The target was the copper chaperone PCu(A)C of Steroidobacter denitrificans, and the binder was a nanobody.

Target sequence: MPGCHAGYDDETRILNPRTTATPPDTVVAAAYMDIVSAHGDRLTGASTPAAERVEIHDSRLHNGVARMRPVQDVELASGRRFVFEPGGMHFMIVGLKQPLAANTRIPFILHFEHAGDISVELVVSAAGAGAVPHTHGDSHSPSAGHSH

Starting nanobody, numbered sequentially rather than by an antibody scheme: QVQLVESGGGSVQAGGSLRLSCAASGSISNFKALGWFRQAPGKEREGVAALLTFIGKTYYADSVKGRFTVSLDNAKNTVYLQMNSLKPEDTALYYCAAVNASVFRIIRPSSYDYWGQGTQVTVSA

Co-folded model of the target and the binder:
Amino acid sequence: MPGCHAGYDDETRILNPRTTATPPDTVVAAAYMDIVSAHGDRLTGASTPAAERVEIHDSRLHNGVARMRPVQDVELASGRRFVFEPGGMHFMIVGLKQPLAANTRIPFILHFEHAGDISVELVVSAAGAGAVPHTHGDSHSPSAGHSH
Amino acid sequence: QVQLVESGGGSVQAGGSLRLSCAASGSISNFKALGWFRQAPGKEREGVAALLTFIGKTYYADSVKGRFTVSLDNAKNTVYLQMNSLKPEDTALYYCAAVNASVFRIIRPSSYDYWGQGTQVTVSA
Repeated sequence: MPGCHAGYDDETRILNPRTTATPPDTVVAAAYMDIVSAHGDRLTGASTPAAERVEIHDSRLHNGVARMRPVQDVELASGRRFVFEPGGMHFMIVGLKQPLAANTRIPFILHFEHAGDISVELVVSAAGAGAVPHTHGDSHSPSAGHSH
Repeated sequence: QVQLVESGGGSVQAGGSLRLSCAASGSISNFKALGWFRQAPGKEREGVAALLTFIGKTYYADSVKGRFTVSLDNAKNTVYLQMNSLKPEDTALYYCAAVNASVFRIIRPSSYDYWGQGTQVTVSA
């Protein structure tokens, strides 16, 4: 394979890596980001010390069947923005060791075939600013402004 | 404000061993990664080895795999590079570096923010 050793920029950009704070009993969380590989690559997996494993899932319809499918890797076309978002492809963080706390950041490692491993931080957003906290046996109404 | 100080460099014959040390002024567990980098005369600085502090995973350049080992001693606040089976091509100024950025390429010098002044390693044929 001929190597391009001069004039190439092998940048891989990760944009808006994020997740959401979790309740105390939650053992899974979804994570999202955009990825741009300037020269093309394959995302072969991810990991985090916050959990036992990370899976890549695709929630889109396939032949009229809506299901969440595990994906072993993701091809990143050169220069195209690949989007991980709710209702589409996303990271599933499985076996959380502790609840994810709002206004924190957690380490997250992306495994690329060509770029190698890239460490990012997921920004953990609050579930809902100004929302009334959920309380046991006390509130019957969903809190206005309470969000998940 | 963070100081990294390398030591353990010197001259050695090919096939020999050296152990480099990098002492940090602050707790090294506060960095996301610690790495060893080298620059030979007339060459660009290159990654040699790195360690992710939050999972203990290690990374090596292909040219040093199986010969070099990076390790961490939290009690001494020190990262080490054990260099075995040294070759003349390993002759370079070796730097310890650290990063605490939210996004970084693990073995890439341009991702690292804190640098020591370097220690010379010279391997004679």

The site centred on the target's strand from D117 to E121, along with I14, P107 and I109 in other strands and D9, D10, P49 and A115 in loops. The nanobody's CDR3 lay along the first of these strands, CDR2 reached the two prolines and D117, and CDR1 met E121. However plausible, all structures and binding effects described here were computed, not measured.

The starting design served as the first template, and the first variant combined S102→T with F104→M in CDR3. S102 had formed a backbone hydrogen bond with target E121, and F104 another with target S119, against which it also rested. By the model, the variant was much less likely to bind, and no reliable pose emerged. A branched threonine or the loss of the aromatic ring may have disturbed the backbone pairing.

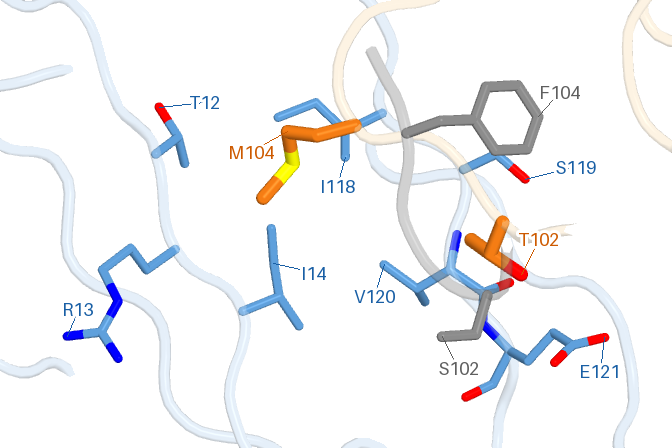
S102→T and F104→M laid onto the template's pose near target S119 and E121, with old side chains gray, new ones orange and target residues blue. Here and below, any dashes link polar atoms that lie close in one sampled model; the text goes by what most predictions agree on, which may be fewer bonds.

K32→N in CDR1 was paired with D113→Q in CDR3. K32 had made a salt bridge with target E121, whereas D113 had no lasting contact. The pair was predicted to destabilize the complex greatly, leaving the nanobody without a settled position. Asparagine is short and neutral, so the lost charge pairing was a likely cause, although the two replacements were not separated here.

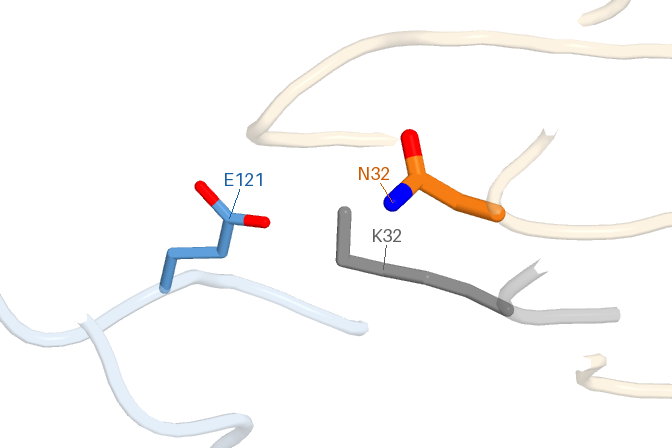
K32→N beside target E121.

Another variant carried L52→W and Y59→R in CDR2, with F104→L and R105→M in CDR3. L52 had grazed target I109, Y59 had hydrogen-bonded to target D117, and F104 had paired with target S119. The nanobody's R105 had bonded to the backbone of target A115 and lain against A115 and I118. The result was far inferior by the score. With no dependable pose and four simultaneous changes, the cause could not be assigned.

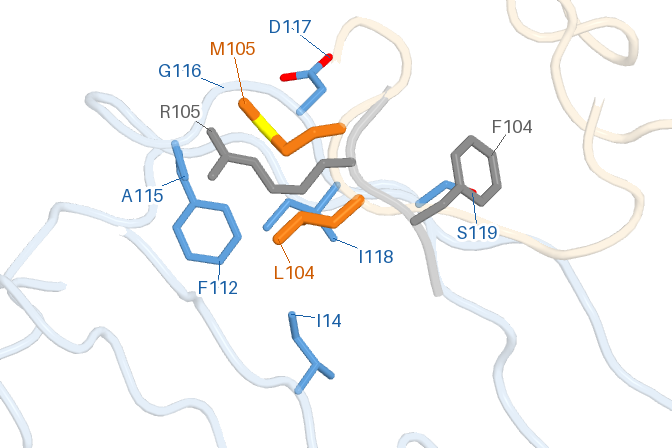
R105→M and F104→L laid onto the template's pose near target A115, I118 and S119.

I55→R, Y59→H, S102→N and R105→H altered residues that had touched target P49, D117, E121 and the A115–I118 patch, respectively. Binding became far less likely by the model, which could not place the nanobody with confidence. A charge beside the nonpolar proline may have been unfavorable, but any of the four could have contributed.

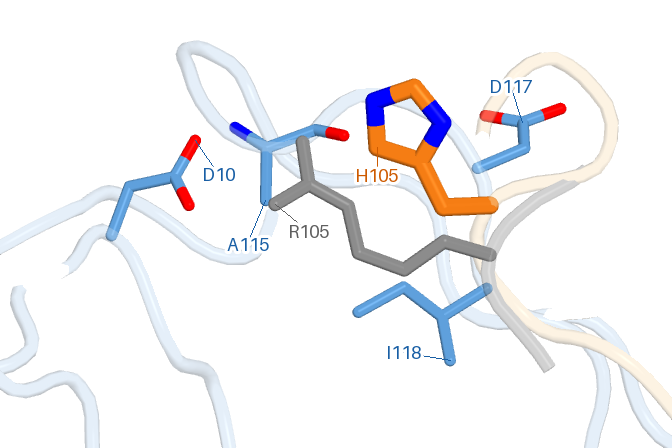
R105→H laid onto the template's pose near target A115 and I118.

R105→N was made alone, replacing the arginine that had bonded to the target's A115 backbone and leaned on A115 and I118. It was predicted to stabilize the complex, and the variant became the template. Asparagine kept the hydrogen bond and the I118 contact, giving up only the packing against A115. A compact amide probably supplied the same bond without the cost of ordering a long, flexible side chain.

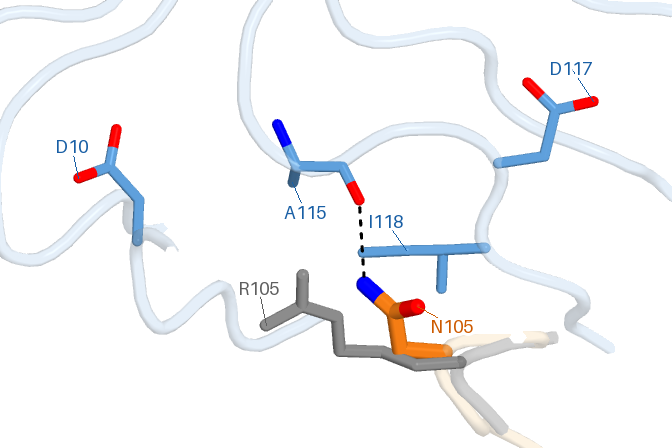
R105→N beside target A115, D117 and I118.

L34→V shortened a CDR1 residue that had no persistent contact with the target. By the score it was greatly inferior, and it yielded no trustworthy pose. The contacts did not explain this. The position usually faces a nanobody's core, so the replacement may have altered the support of the loops in this particular sequence.

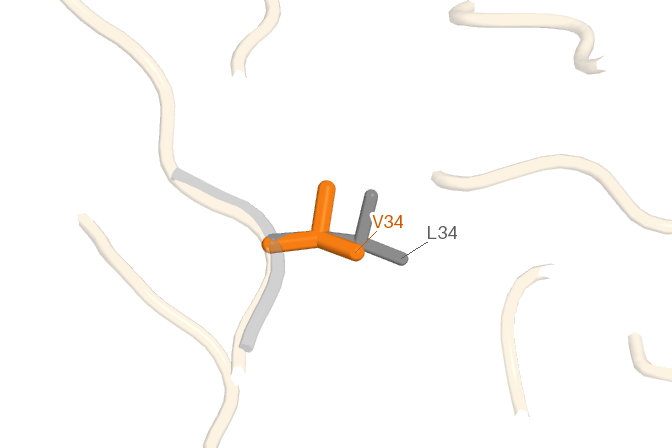
L34→V laid onto the template's pose, with no target residue near enough to draw.

K32→N was then combined with N105→R, replacing the lysine paired with target E121 and the asparagine touching target A115 and I118. The model found this variant much less likely to bind and gave it no definite pose. Because it amounted to the starting design with K32→N alone, the lost pose pointed to the lysine, whose salt bridge probably helped to locate the nanobody.

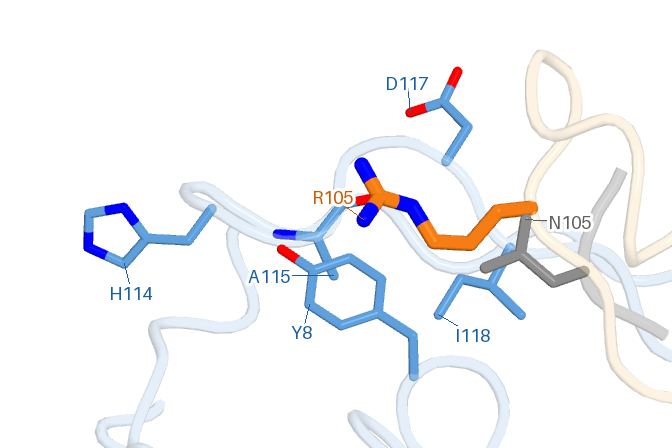
N105→R near target H114, A115 and I118.

Y59→N replaced a CDR2 tyrosine that had both hydrogen-bonded to target D117 and pressed against it. The replacement was predicted to destabilize the complex. N59 retained the bond but not the packing, and the nanobody's I106 lost a contact with target S119. The ring therefore seemed to provide a close fit that a small polar group could not.

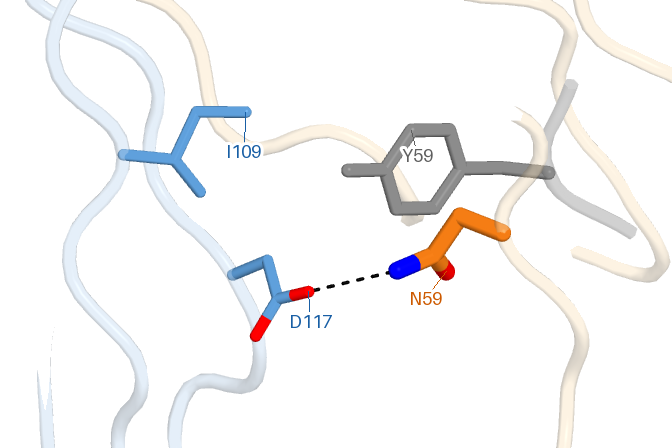
Y59→N beside target I109 and D117.

K32→N, I55→A, V103→E and N105→R came together. On the target, K32 had met E121, I55 had touched P49, V103 had covered I14 and V120, and N105 had engaged A115 and I118. The variant was inferior by the score. It also adopted a different pose: N32 lay against target M68, A55 formed a backbone bond with target G87, E103 made a salt bridge with target R67, and R105 touched target V65. Losing the lysine and bringing a charge to a hydrophobic patch plausibly disfavored the original site.

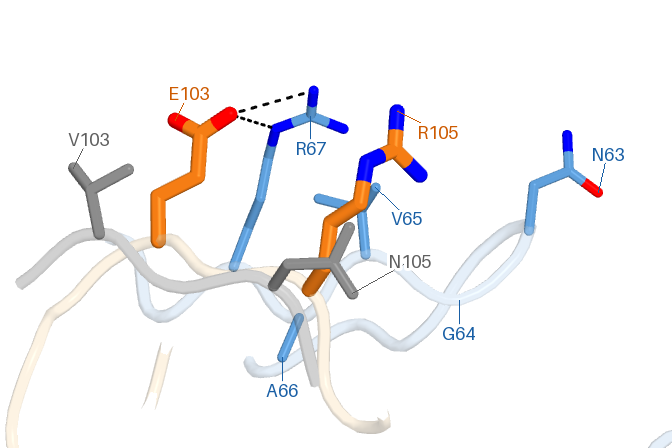
V103→E and N105→R near target V65 and R67, with the template laid onto the variant's pose.

In a further variant, K32→N accompanied V103→Y, changing the partners of target E121 and of target I14 and V120. A large destabilization was predicted, and no clear arrangement of the two proteins was found. The missing salt bridge could have accounted for this, so little could be concluded about the tyrosine.

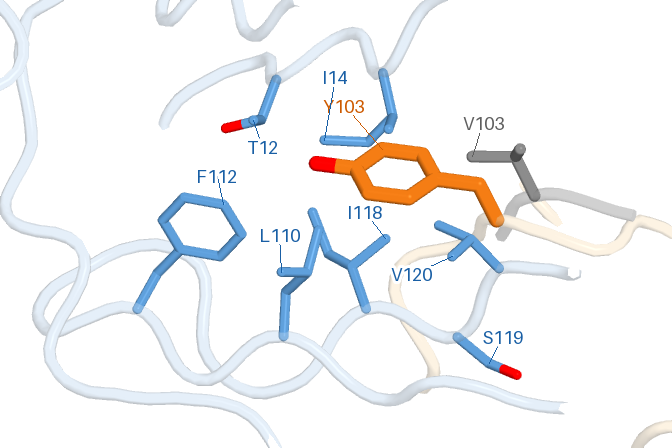
V103→Y laid onto the template's pose near target I14, I118 and V120.

The next combination was N30→S, L34→V, I55→A and D113→Q. Of the old residues, only I55 had steadily touched the target, at P49. This variant was more likely to bind, by the model, and all four replacements passed into the template. A55 still met P49, the nanobody's F54 now reached that proline too, and the other three new residues made no lasting contact. The smaller alanine may have made room for F54, although no variant isolated it. L34→V, so costly alone, was tolerated in this company, a dependence on context that the contacts left unexplained.

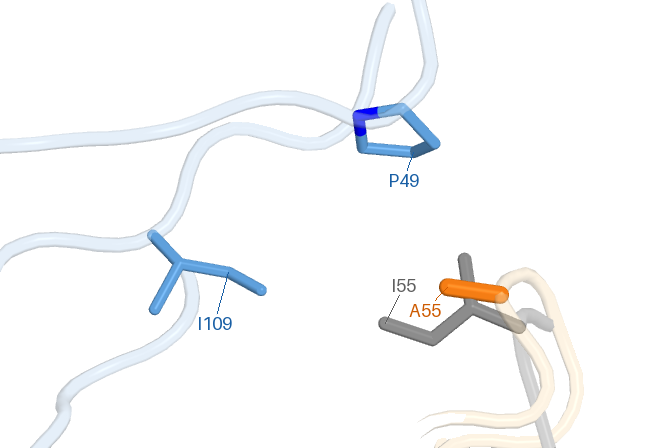
I55→A beside target P49 and I109.

I106→N and I107→M changed adjacent CDR3 residues. I106 had shared a backbone hydrogen bond with target D117 and rested on D117 and S119, while I107 had no regular partner. The variant proved superior by the score and became the template. N106 preserved the D117 contacts and added hydrogen bonds to both the backbone and the side chain of target S119, whereas M107 remained unengaged. An amide probably suited this polar stretch better than a hydrocarbon, though an indirect contribution from methionine could not be excluded.

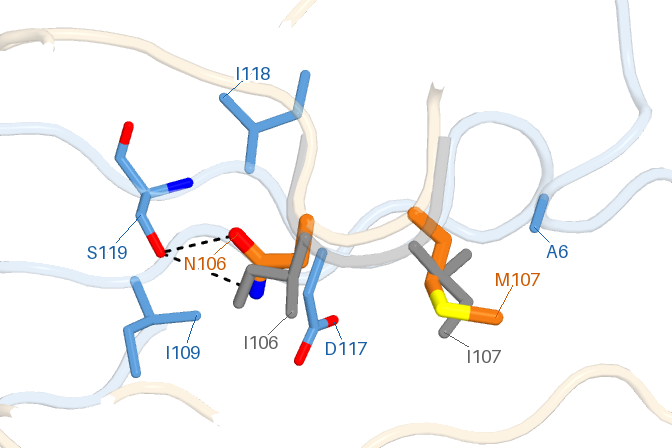
I106→N and I107→M near target D117, I118 and S119.

R108→Y replaced a CDR3 arginine that had formed a salt bridge with target D9 and a hydrogen bond to the backbone of target D10. The predicted stability of the complex was essentially unchanged, and the template kept its arginine. Tyrosine bonded to target E11 instead, suggesting that this acidic stretch could trade one polar contact for another.

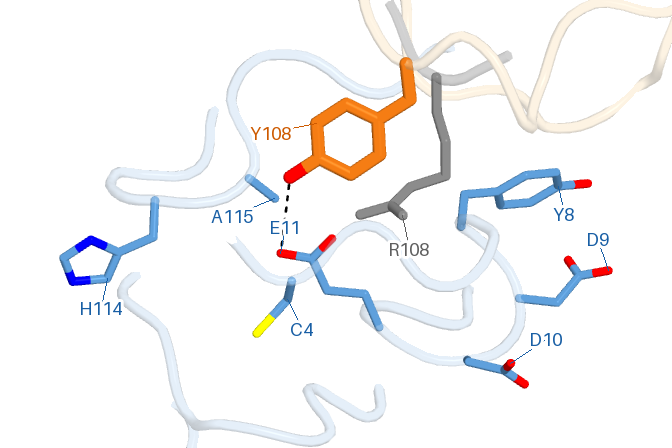
R108→Y beside target D9, D10 and E11.

L52→F, Y59→R, V103→I and F104→L spanned CDR2 and CDR3. L52 had lain against target I109, Y59 against target D117, V103 against target I14 and V120, and F104 against target S119. By the model, binding was far less likely, with no credible pose to inspect. Y59→R and F104→L had also appeared together in an earlier variant that fared as badly, which cast suspicion on them without distinguishing between them.

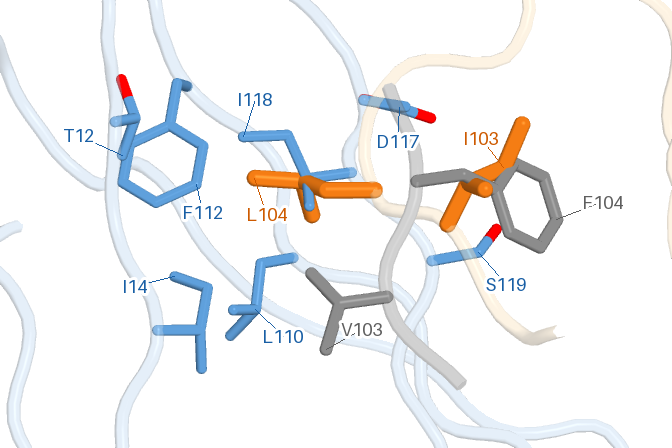
V103→I and F104→L laid onto the template's pose near target I14, I118 and S119.

N105→P exchanged the asparagine that had bonded to the target's A115 backbone and touched its I118. This single replacement was predicted to destabilize the complex severely, and the pose became indeterminate. Proline cannot donate a hydrogen bond and restricts the backbone, so it probably both removed the link to A115 and distorted the segment paired with the target strand.

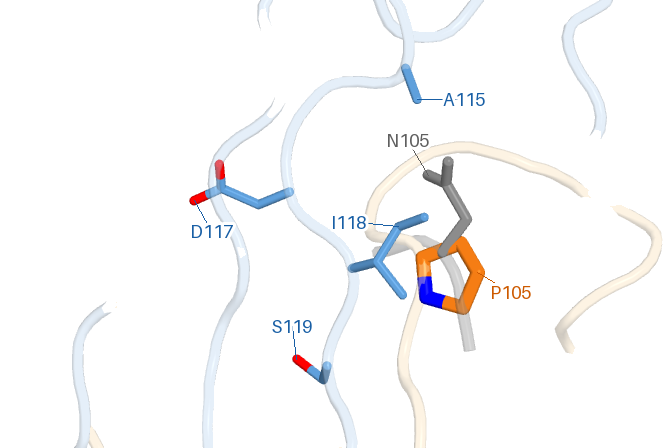
N105→P laid onto the template's pose near target A115 and I118.

S102→T, V103→E, N105→R and N106→V rewrote much of that segment. On the target, S102 had bonded to E121, V103 had covered I14 and V120, N105 had bonded to A115, and N106 to D117 and S119. The score placed the variant far below the template, and its position on the target was unresolved. A carboxylate facing nonpolar residues and the removal of both amides were all plausible liabilities.

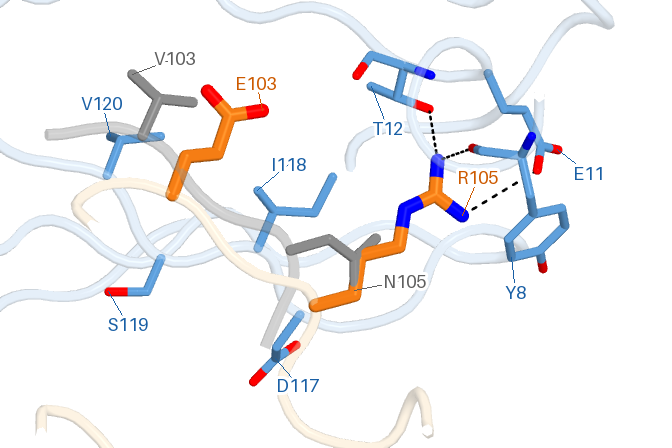
N105→R and V103→E near target I118, S119 and V120.

A55→V and N105→L replaced the alanine on target P49 and the asparagine at target A115 and I118. The variant was much less likely to bind, according to the model. V55 still touched P49 and L105 still touched I118, but the hydrogen bond to A115 was gone. Leucine resembles asparagine in size while lacking its polar group, which made that bond the likelier explanation, although extra bulk at position 55 may also have mattered.

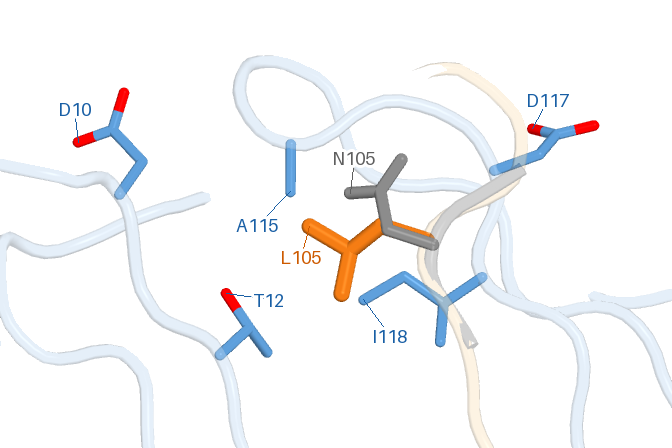
N105→L beside target A115, D117 and I118.

S30→N, V103→Y, F104→Y and N105→R were also tried together. S30 had made no regular contact, while V103 had met target I14 and V120, F104 target S119, and N105 target A115 and I118. The set was predicted to destabilize the complex strongly. Yet those contacts all survived, Y103 added packing against target I118 and a bond to the backbone of target T12, and R105 again lay against A115. The contacts thus did not explain the decline. Arginine had already scored below asparagine at position 105, and the larger tyrosines may have introduced strain.

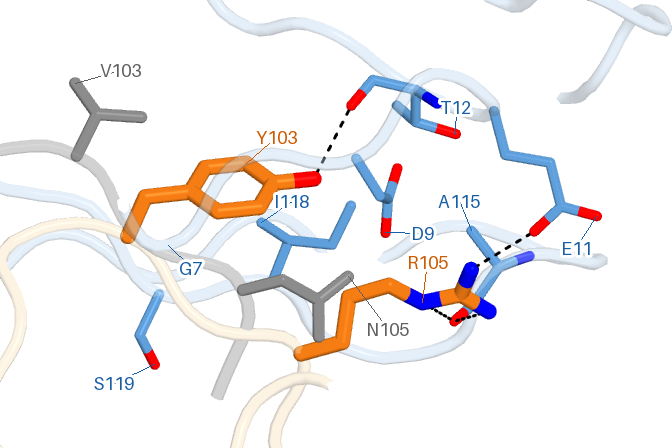
V103→Y and N105→R near target T12, A115 and I118.

The best design overall carried N30→S, L34→V, I55→A, R105→N, I106→N, I107→M and D113→Q. It was far superior to the starting design by the score, and its interface was predicted with confidence.

Final sequence: QVQLVESGGGSVQAGGSLRLSCAASGSISSFKAVGWFRQAPGKEREGVAALLTFAGKTYYADSVKGRFTVSLDNAKNTVYLQMNSLKPEDTALYYCAAVNASVFNNMRPSSYQYWGQGTQVTVSA

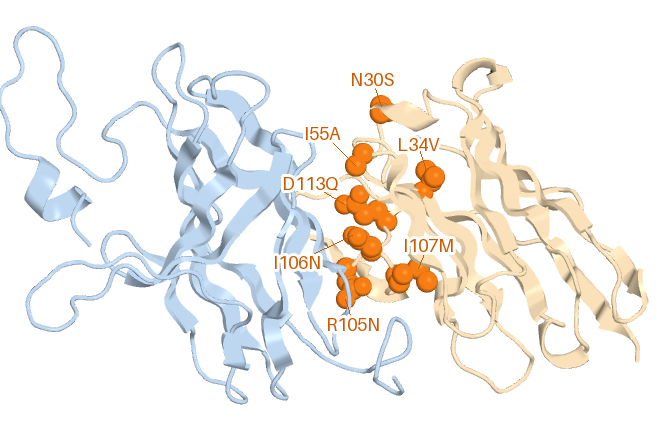
The whole final complex, with the target pale blue, the nanobody pale orange and the side chains that differ from the start as orange spheres.

The predictions favored a CDR3 that paired with the target strand, with backbone bonds from S102, F104 and N106 to target E121, S119 and D117. Along it they favored a small hydrophobic residue at 103 against target I14 and V120, and short amides at 105 and 106 to bond with target A115 and S119. A positive charge at 32 complemented target E121, while Y59 and a salt bridge from K57 engaged target D117. The nonpolar L52, F54 and compact A55 covered target I109, P107 and P49, and position 108 accepted either arginine or tyrosine. The predictions disfavored removing the charge at 32 or the ring at 59, and placing proline at 105. On the weaker evidence of combined replacements, they also argued against a nonpolar side chain at 105 and an acidic or bulky one at 103.